# Substitutions in an antibody Fv against GreA

The target was the bacterial transcription elongation factor GreA: MDNHNDKIQFTPSGLEELKTELTELKDLKLPSAIERVARARDFGDLSENAEYHAAKEELSFIEGRLEELEDIIAKAQVVGSPSHGSIDIGCKVTIDLNGSEHTYEIVGDWEADPLKKKISHTSPLGQALLGKKKGESVEFEAPAGKVVYKIKKIH

The starting Fv (heavy chain H: and light chain L:, each numbered sequentially) was: VH: QVQLVQSGAEVKKPGASVKVSCKASGYTFTNYNMHWVRQAPGQGLEWMGYIYPGDGDKKYAQNFQDRVTMTRDTSISTAYMELSRLRSDDTAVYYCARLKNEDPYFEGFEYWGQGTTVTVSS VL: DIVMSQSPSSLSASVGDRVTITCKSSQSLTEKGFGYGFLAWYQQKPGKSPKLLIYWADILESGVPDRFSGSGSGTDFTLTISSLQPEDFATYYCQQLLSELTFGQGTKLEIK

The two are predicted to dock like this:
């Protein structure tokens, strides 16, 4: 087991977003949820108290998310922007796929969102793009057929 | 606008071959895989394989490996599927189909030919 | 080969009903780092070519009404029609796109 490779890779902006969420949970949402539970306790019959149940569910969700974020941030490794004209994590890349241009950002696993054109560096497309330079044509055999694209621009 | 127009219905005897054509328009034919899918009467859809018209690379479904040949003529943007040693259970509607392909990861078949009915009977 | 199993094989429902159709694969259709299942849903009416409804398990194809939705991951997937309309009576197929592009056997949806 390679423990020094257990880090979770992030872009600088991706990690900052998580830290901002953590701060909001710690400083705003958690205290508010704790207070909401305390106020709901004043309603008498707790077994039928819908607000108490809702408040407890919210608190539990916030506590779970907070623990998750703390673990992720503790394992985080920030990767820098490329400075050399080859594709690496943190790049924005425009490709020509079948006559259409697509722009993707290469990100860490936690930041991946293909609908927002953020693809993980560990995904098949991410792996195929890593290390490529402007002007290269890339061909690979996907399960449903051959995929051919050209690197148009690295931002 | 993408269109896939197939050749007309065929009636064949067992042991013969059939060659179905699929003429593509509205896109760059050589840049997209062309798939073939068949459907026997009252049955589901069965994938047969694909050809990449840019270089002629192809992959056939295991069940058809011995009997199917997929080709293309890039000068007329037309793909072909030929099925040999026909049996009565090859009676089906045969479709050409192209994936949506707005992303390098394949989404699904958005474009279908109108289908070609092949009847194999004595 | 990845085997796709749909259930039910047929279904009768009334206009306005909520309908669910399930599809199970013999192997996971979700790839690490991509976040979607390689699964599509199709609608087919008699004598017509199939029509793509949903791709990547839960992305609605352009022009498809929002009463259609997909869900699921791994090996278990569901197509839902939230309020059945007269034009929705058809046969529905799931399809995996991870290997050899196999289809489910179909679910025929009929009007009560």
């Amino acid at each position: 087991m390679d423990n020094h490779n257990d880090k979770i890779q992030f872009t600088p902006s991706g990690l900052e977003e998580l830290k901002t969420e953590l701060t909001e949970l710690k400083d705003l949402k958690l205290p508010s949820a704790i207070e909401r539970v305390a106020r709901a306790r004043d309603f008498g019959d707790l077994s039928e108290n819908a607000e108490y149940h809702a408040a407890k569910e919210e608190l539990s969700f916030i506590e779970g998310r907070l623990e998750e974020l703390e673990d992720i941030i503790a394992k985080a490794q920030v990767v820098g922007s490329p400075s050399h004209g080859s594709i690496d994590i943190g790049c924005k890349v425009t490709i020509d796929l079948n006559g259409s241009e697509h722009t993707y950002e290469i990100v860490g696993d936690w930041e991946a969102d293909p609908l927002k054109k953020k693809i993980s560096h560990t995904s098949p497309l991410g792996q195929a793009l890593l290390g490529k330079k402007k002007g290269e044509s890339v061909e690979f055999e996907a399960p449903a057929g051959k995929v051919v694209y050209k690197i148009k621009k690295i931002h | 606008q993408v269109q896939l127009v197939q050749s007309g219905a065929e009636v064949k005897k067992p042991g013969a071959s059939v060659k179905v054509s699929c003429k593509a328009s509205g896109y760059t034919f050589t840049n997209y895989n062309m798939h073939w899918v068949r459907q026997a009467p009252g049955q589901g859809l069965e994938w047969m394989g694909y050809i990449y018209p840019g270089d002629g690379d192809k992959k056939y479904a295991q069940n058809f490996q011995d009997r199917v040949t997929m080709t293309r003529d890039t000068s007329i943007s037309t793909a072909y599927m030929e099925l040999s040693r026909l049996r009565s259970d090859d009676t089906a509607v045969y479709y050409c189909a192209r994936l949506k392909n707005e992303d390098p990861y394949f989404e699904g078949f958005e474009y279908w030919g109108q289908g070609t009915t092949v009847t194999v009977s004595s | 080969d990845i085997v796709m199993s749909q259930s039910p094989s047929s279904l009768s429902a009334s206009v306005g009903d909520r309908v669910t159709i399930t599809c199970k694969s013999s192997q996971s259709l979700t790839e690490k780092g991509f976040g979607y299942g390689f699964l599509a849903w199709y609608q087919q009416k008699p004598g017509k070519s199939p029509k793509l409804l949903i791709y990547w398990a839960d992305i609605l194809e352009s022009g498809v009404p929002d009463r259609f939705s997909g869900s699921g991951s791994g090996t278990d997937f569901t197509l839902t029609i939230s309020s059945l309309q007269p034009e929705d009576f058809a046969t529905y197929y799931c399809q995996q796109l991870l290997s050899e592009l196999t289809f489910g056997q179909g679910t025929k949806l009929e009007i009560k």

All structures, and all gains, losses and ties in binding, were predicted by computation rather than measured.

## Variant 1: H:N33L and L:K32H

Combining H:N33L with L:K32H greatly reduced predicted binding relative to the starting design. H:Asn33 in CDR-H1 had rested against target Gly145 and hydrogen-bonded to the backbone of target Lys146, while L:Lys32 in CDR-L1 only grazed target Asp109. The variant could not be placed reliably. A leucine side chain cannot supply that hydrogen bond, a plausible cause, although neither substitution was tested alone.

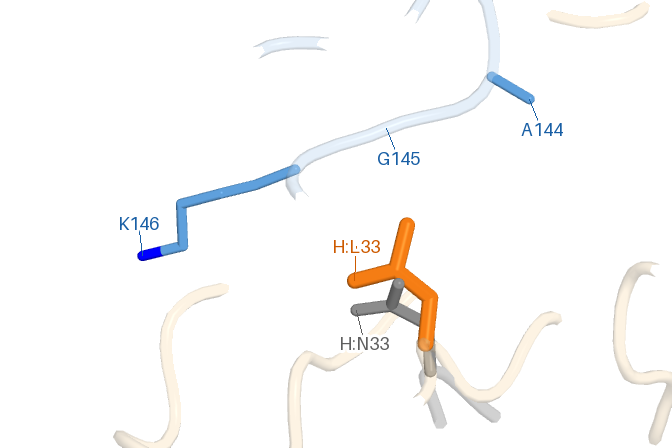
H:N33L beside target Ala144, Gly145 and Lys146, with the old side chain gray, the new one orange and target residues blue. In every panel, a dashed line is a polar contact in that particular model; only those that persist from model to model count as bonds in the text.

## Variant 2: H:P104L and L:G35P

With H:P104L and L:G35P, predicted binding was improved. In CDR-H3, H:Leu104 kept the proline's contacts with target Leu97, Tyr104 and Leu125, reached target Ile95 and Tyr149, and formed a backbone hydrogen bond to target Tyr104. In CDR-L1, L:Pro35 met target Ala112 and Pro114, where glycine had made no lasting contact. L:Lys32 gained a salt bridge to target Asp109, while H:Glu102 lost its backbone hydrogen bond to target His102.

Leucine probably filled the hydrophobic patch more fully, and proline may have stiffened its loop. Both were carried forward in the current lead.

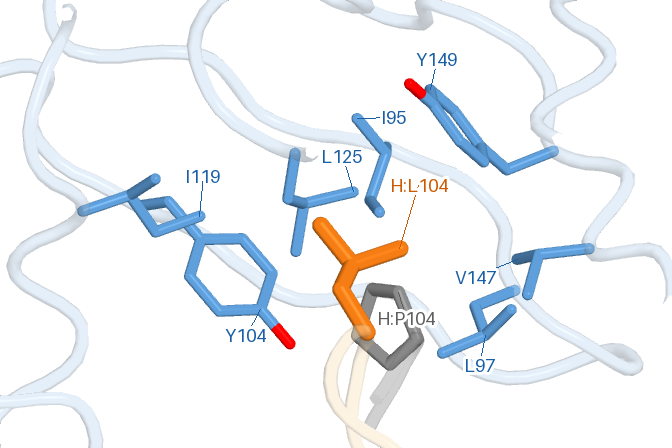
H:P104L among target Ile95, Leu97, Tyr104, Leu125 and Tyr149.

## Variant 3: H:L104R and L:I59V

The pair H:L104R and L:I59V was expected to hurt binding severely, and it yielded no dependable complex. L:Ile59 in CDR-L2 had only brushed target Leu115, whereas H:Leu104 had been surrounded by aliphatic and aromatic target side chains. Introducing a charged arginine into that patch was the likelier problem.

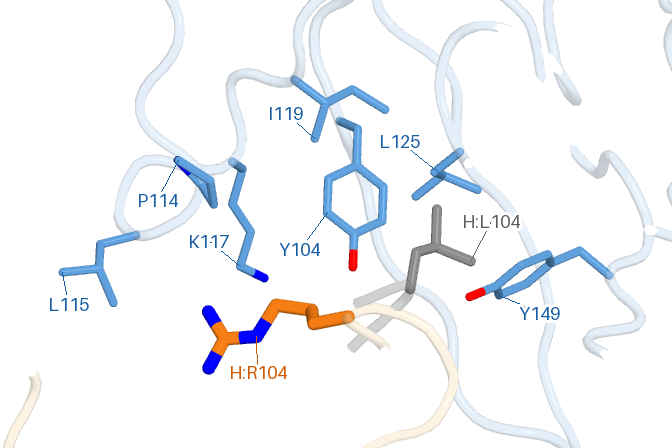
H:L104R with target Tyr104, Lys117, Ile119, Leu125 and Tyr149.

## Variant 4: H:N31D and H:D55N

Predicted binding fell sharply with H:N31D and H:D55N. H:Asn31 in CDR-H1 had lightly touched target Asn98, and H:Asp55 in CDR-H2 had formed a salt bridge with target Lys146 while lying near target Glu139. Neutralizing H:Asp55 may have cost more in attraction than it relieved in repulsion, but the variant's placement was too uncertain to reveal its contacts.

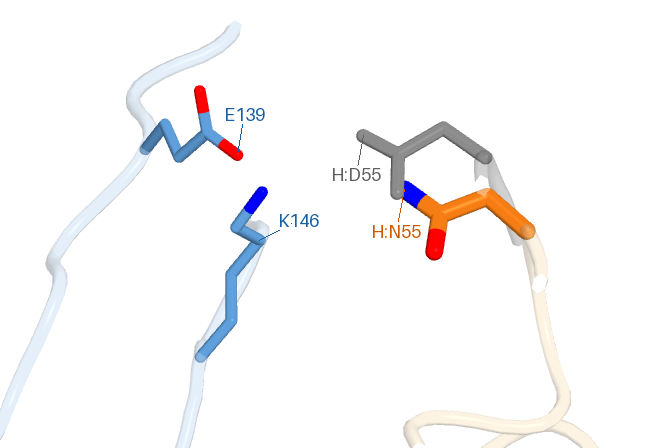
H:D55N near target Glu139 and Lys146.

## Variant 5: L:E31R and L:F34L

The CDR-L1 substitutions L:E31R and L:F34L reduced predicted binding. L:Glu31 had lain against target Pro124 and L:Phe34 against target Pro114, and neither replacement held a steady contact. The salt bridge from L:Lys32 to target Asp109 and the hydrogen bond from H:Tyr105 to target Ser123 also disappeared. Aromatic rings stack well on proline, so leucine may have been a poorer partner, though the charge reversal could also have displaced the loop.

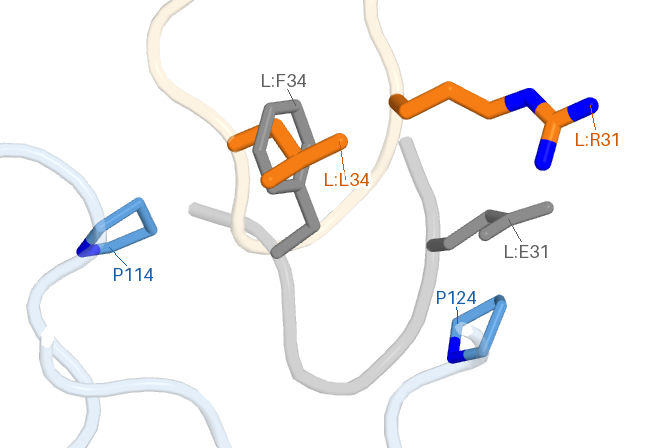
L:F34L and L:E31R with target Pro114 and Pro124.

## Variant 6: H:E102I

H:E102I left predicted binding essentially unchanged. The CDR-H3 glutamate had skimmed target His102; isoleucine made a backbone hydrogen bond to it and contacted target Leu97 and Asn98. H:Asn31 gained hydrogen bonds to target Asn98, but packing was lost elsewhere, including that of H:Leu104 on target Ile95. Gains and losses appeared to cancel, and the substitution was not kept.

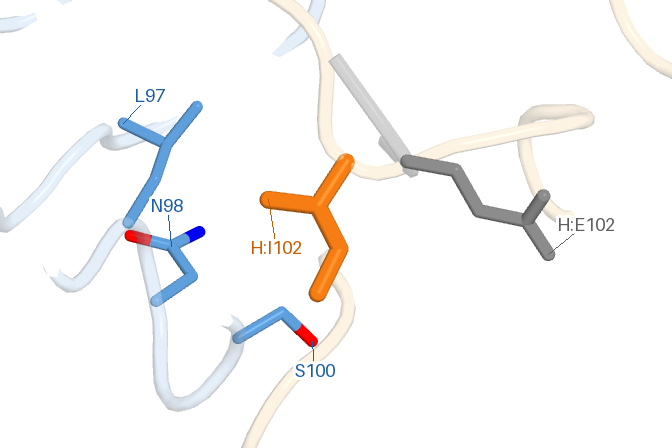
H:E102I beside target Leu97, Asn98 and Ser100.

## Variant 7: H:Y52N and L:P35L

Together, H:Y52N and L:P35L strongly reduced predicted binding, leaving no trustworthy model of the complex. H:Tyr52 in CDR-H2 had covered target Lys146 and Val148, and L:Pro35 had fitted against target Ala112 and Pro114. Losing the broad aromatic surface, the proline's constraint on the backbone, or both could have been responsible.

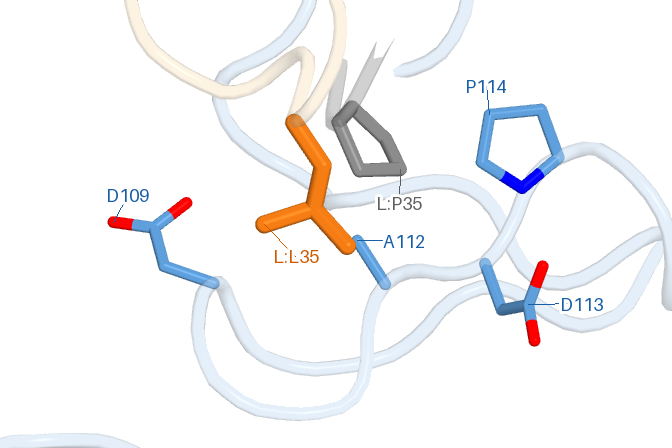
L:P35L near target Asp109, Ala112, Asp113 and Pro114.

## Variant 8: H:Y52F

On its own, H:Y52F was expected to hurt binding. Phenylalanine stayed on target Lys146 but traded target Val148 for Asn98, which H:Tyr32 no longer contacted. H:Leu104 also shifted, leaving target Ile95 and Tyr104 for Phe140 and Val147. The tyrosine hydroxyl had shown no hydrogen bond to the target, so it may have mattered indirectly, by positioning the ring.

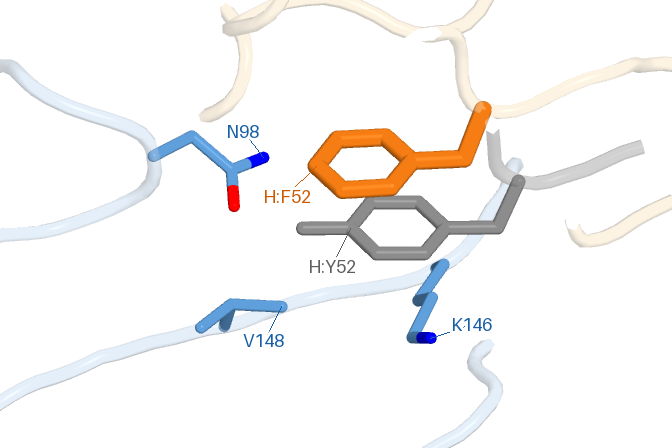
H:Y52F with target Asn98, Lys146 and Val148.

## Variant 9: H:N101Q and L:F38Y

Predicted binding was greatly improved by H:N101Q with L:F38Y. H:Asn101 in CDR-H3 had made a backbone hydrogen bond to target Asn98, whereas the longer glutamine made only glancing contact with target Leu97, Asn98 and Val147. Position L:38 in CDR-L1 had no stable target contact with either ring, and H:Tyr105 lost its hydrogen bond to target Ser123. These contacts did not explain the gain. Both substitutions joined the current lead.

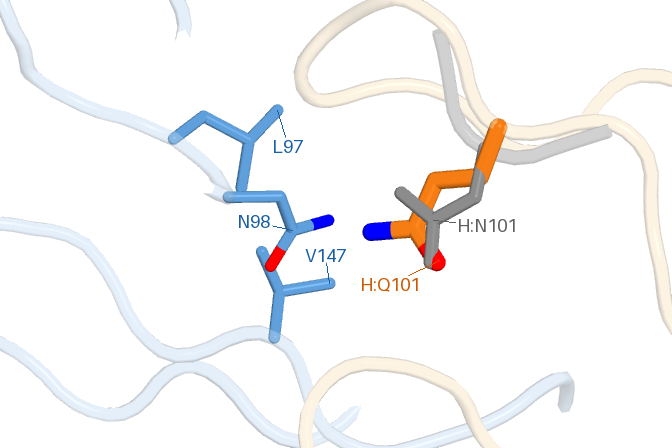
H:N101Q beside target Leu97, Asn98 and Val147.

## Variant 10: H:D55T and H:E102D

Introducing H:D55T and H:E102D reduced predicted binding. H:Thr55 lay at the edge of contact with target Glu139 and Lys146, without the former salt bridge, while H:Asp102 grazed target His102 as glutamate had. H:His35 also lost its packing on target Ala144. As in variant 4, the result suggested that the charge at H:55 was useful, without isolating it.

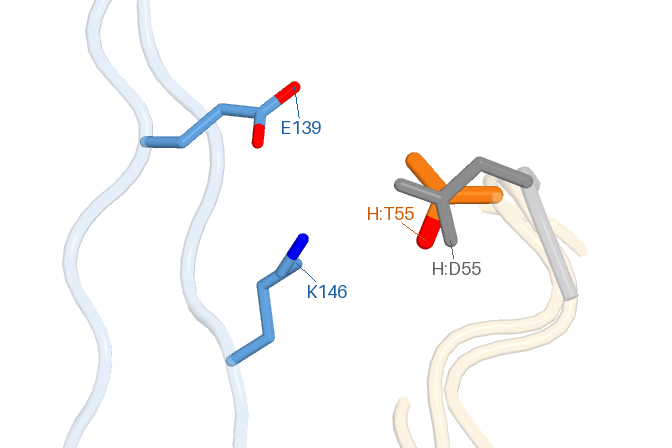
H:D55T near target Glu139 and Lys146.

## Variant 11: L:G37D

The single substitution L:G37D was expected to help binding. Neither glycine nor aspartate at this CDR-L1 position engaged the target steadily. Nearby, L:Lys32 moved its packing from target Asp109 to Thr122, and L:Tyr36 lost a hydrogen bond to target Asp113; H:Asp57 also stopped packing on target Lys146 but kept their salt bridge. The benefit was presumably indirect, perhaps through loop conformation. L:Asp37 was retained in the current lead.

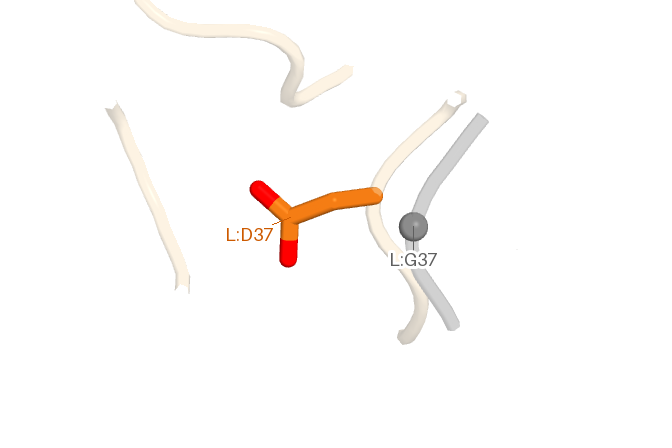
L:G37D, with no target residue close enough to be drawn.

## Variant 12: H:F106R

H:F106R caused a large reduction in predicted binding. The CDR-H3 phenylalanine had spanned target Ala142, Ala144, Gly145 and Val147, whereas arginine reached only target Pro143 and Ala144. H:Leu99 also lost target Ala144, and H:Leu104 lost target Ile95. This nonpolar turn probably suited a flat ring and offered little to compensate a buried charge.

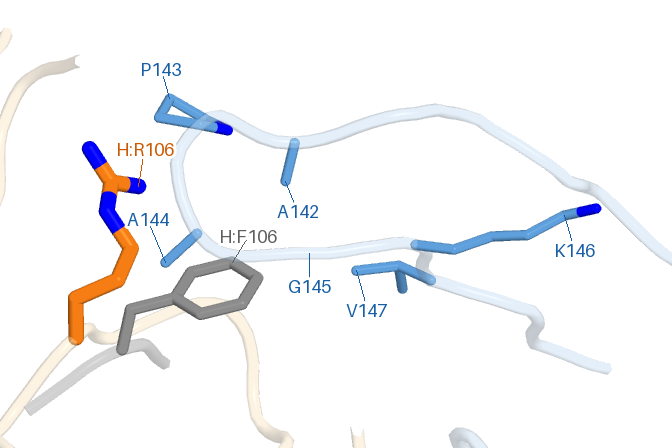
H:F106R along target residues Ala142 to Val147.

## Variant 13: H:D57G and L:G33Y

With H:D57G and L:G33Y, predicted binding was much reduced. Glycine at H:57 in CDR-H2 removed a salt bridge to target Lys146, along with a like-charge approach to target Glu141. L:Gly33 in CDR-L1 had lightly touched target Asp109, Ala112, Ser120, Thr122 and Ser123. Tyrosine pressed on target Thr122, Ser123 and Pro124, while L:Glu31 and L:Lys32 lost their packing there. Either the missing salt bridge or crowding of the loop could have outweighed the ring's new contacts.

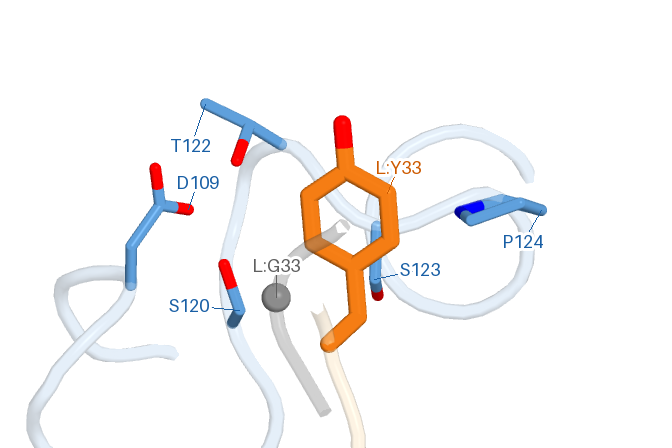
L:G33Y with target Asp109, Ser120, Thr122, Ser123 and Pro124.

## Variant 14: H:Y50S and L:G33L

Pairing H:Y50S with L:G33L was expected to hurt binding greatly. In CDR-H2, serine lost the tyrosine's contact with target Gly145. L:Leu33 settled against target Asp109 and Thr122, and L:Lys32 again left the latter. New hydrogen bonds from H:Lys59 to the backbone of target Ala142 and Pro143 did not compensate. Bulk at L:33 may have been poorly tolerated, though the smaller residue at H:50 could also have contributed.

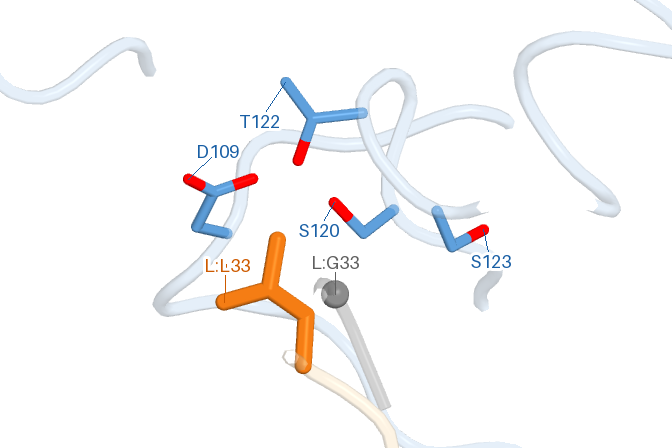
L:G33L beside target Asp109, Ser120, Thr122 and Ser123.

## Variant 15: H:N31T and L:F34Y

Predicted binding dropped steeply after H:N31T and L:F34Y. H:Thr31 hydrogen-bonded to target Asn98, against which asparagine had packed, and L:Tyr34 stayed on target Pro114 like phenylalanine before it. L:Lys32 lost its contact with target Thr122. These modest differences did not account for so large an effect.

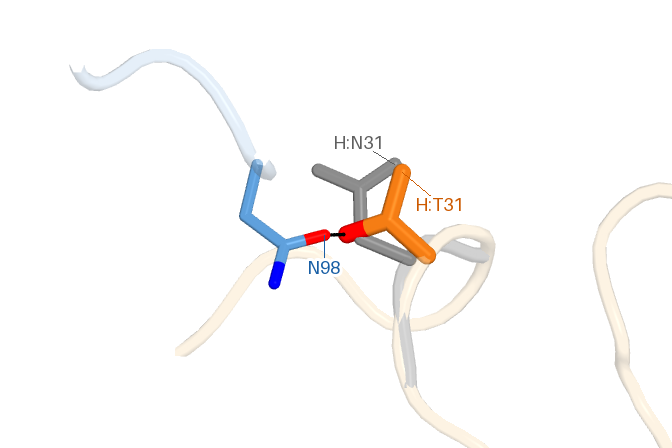
H:N31T next to target Asn98.

## Variant 16: L:L101I

With L:L101I, predicted binding was about the same. Leucine in CDR-L3 had rested on target Ala144, which its branched isomer only just reached. Meanwhile, H:Asp103 gained contact with target Tyr104, and H:Tyr105 with target Ile119, possibly offsetting the looser fit. The current lead was retained.

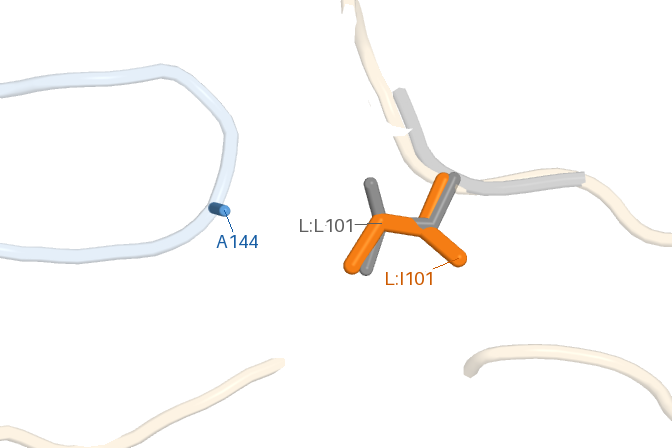
L:L101I next to target Ala144.

## Variant 17: H:Y50L

H:Y50L was expected neither to help nor to hurt appreciably. Leucine preserved the contact with target Gly145 and added Ala144, which L:Leu101 in turn lost. H:Asp57 regained packing on target Lys146, and H:Lys59 hydrogen-bonded to the backbone of target Ala142. A sizeable nonpolar side chain thus seemed sufficient at H:50. The substitution was not carried forward.

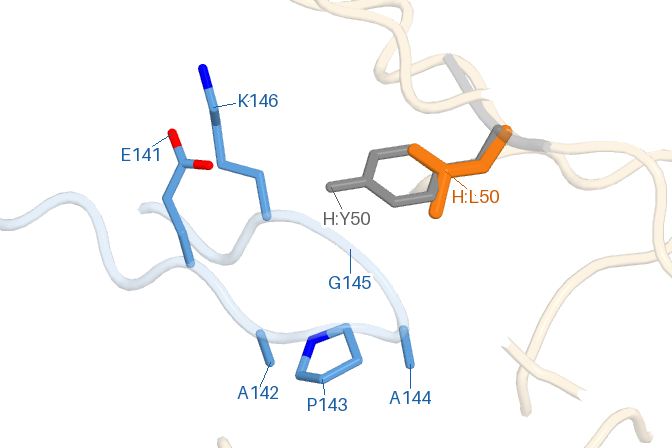
H:Y50L along target residues Glu141 to Lys146.

## Final design: H:N101Q, H:P104L, L:G35P, L:G37D and L:F38Y

Variant 11 was the best design overall, with a confidently modelled interface and greatly improved predicted binding over the start.

Its sequence was: VH: QVQLVQSGAEVKKPGASVKVSCKASGYTFTNYNMHWVRQAPGQGLEWMGYIYPGDGDKKYAQNFQDRVTMTRDTSISTAYMELSRLRSDDTAVYYCARLKQEDLYFEGFEYWGQGTTVTVSS VL: DIVMSQSPSSLSASVGDRVTITCKSSQSLTEKGFPYDYLAWYQQKPGKSPKLLIYWADILESGVPDRFSGSGSGTDFTLTISSLQPEDFATYYCQQLLSELTFGQGTKLEIK

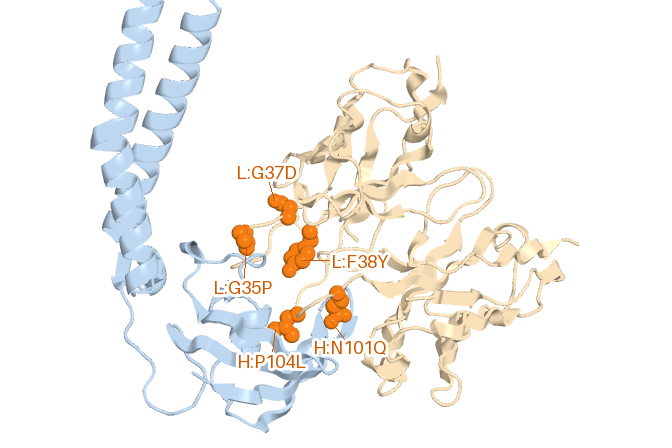
The final complex, with GreA pale blue, the Fv pale orange and side chains that differ from the start as orange spheres.

## What the predictions favored

The predictions favored nonpolar CDR-H3 side chains on the target's hydrophobic surfaces: leucine at H:104 against target Ile95, Leu97, Tyr104, Leu125 and Tyr149, and phenylalanine at H:106 on the turn from target Ala142 to Val147. In the best design, H:Asn33 and H:His35 hydrogen-bonded to that turn's backbone, and H:Asp55 and H:Asp57 paired with target Lys146 despite nearby glutamates. Tyrosine was preferred to phenylalanine at H:52, whereas H:50 accepted leucine, and H:102 and L:101 accepted isoleucine.

In CDR-L1, the favored arrangement placed L:Phe34, L:Pro35 and L:Tyr36 against target Pro114 and kept glycine at L:33. L:Asp37 and the combination of H:Gln101 with L:Tyr38 improved predicted binding with little or no direct contact, so loop positions beside the interface also mattered.

The clearest change to avoid was arginine at H:106. Paired substitutions, which left individual causes uncertain, also argued against arginine at H:104, leucine at H:33, loss of the acids facing target Lys146, bulky residues at L:33, and replacement of H:Asn31 or L:Phe34.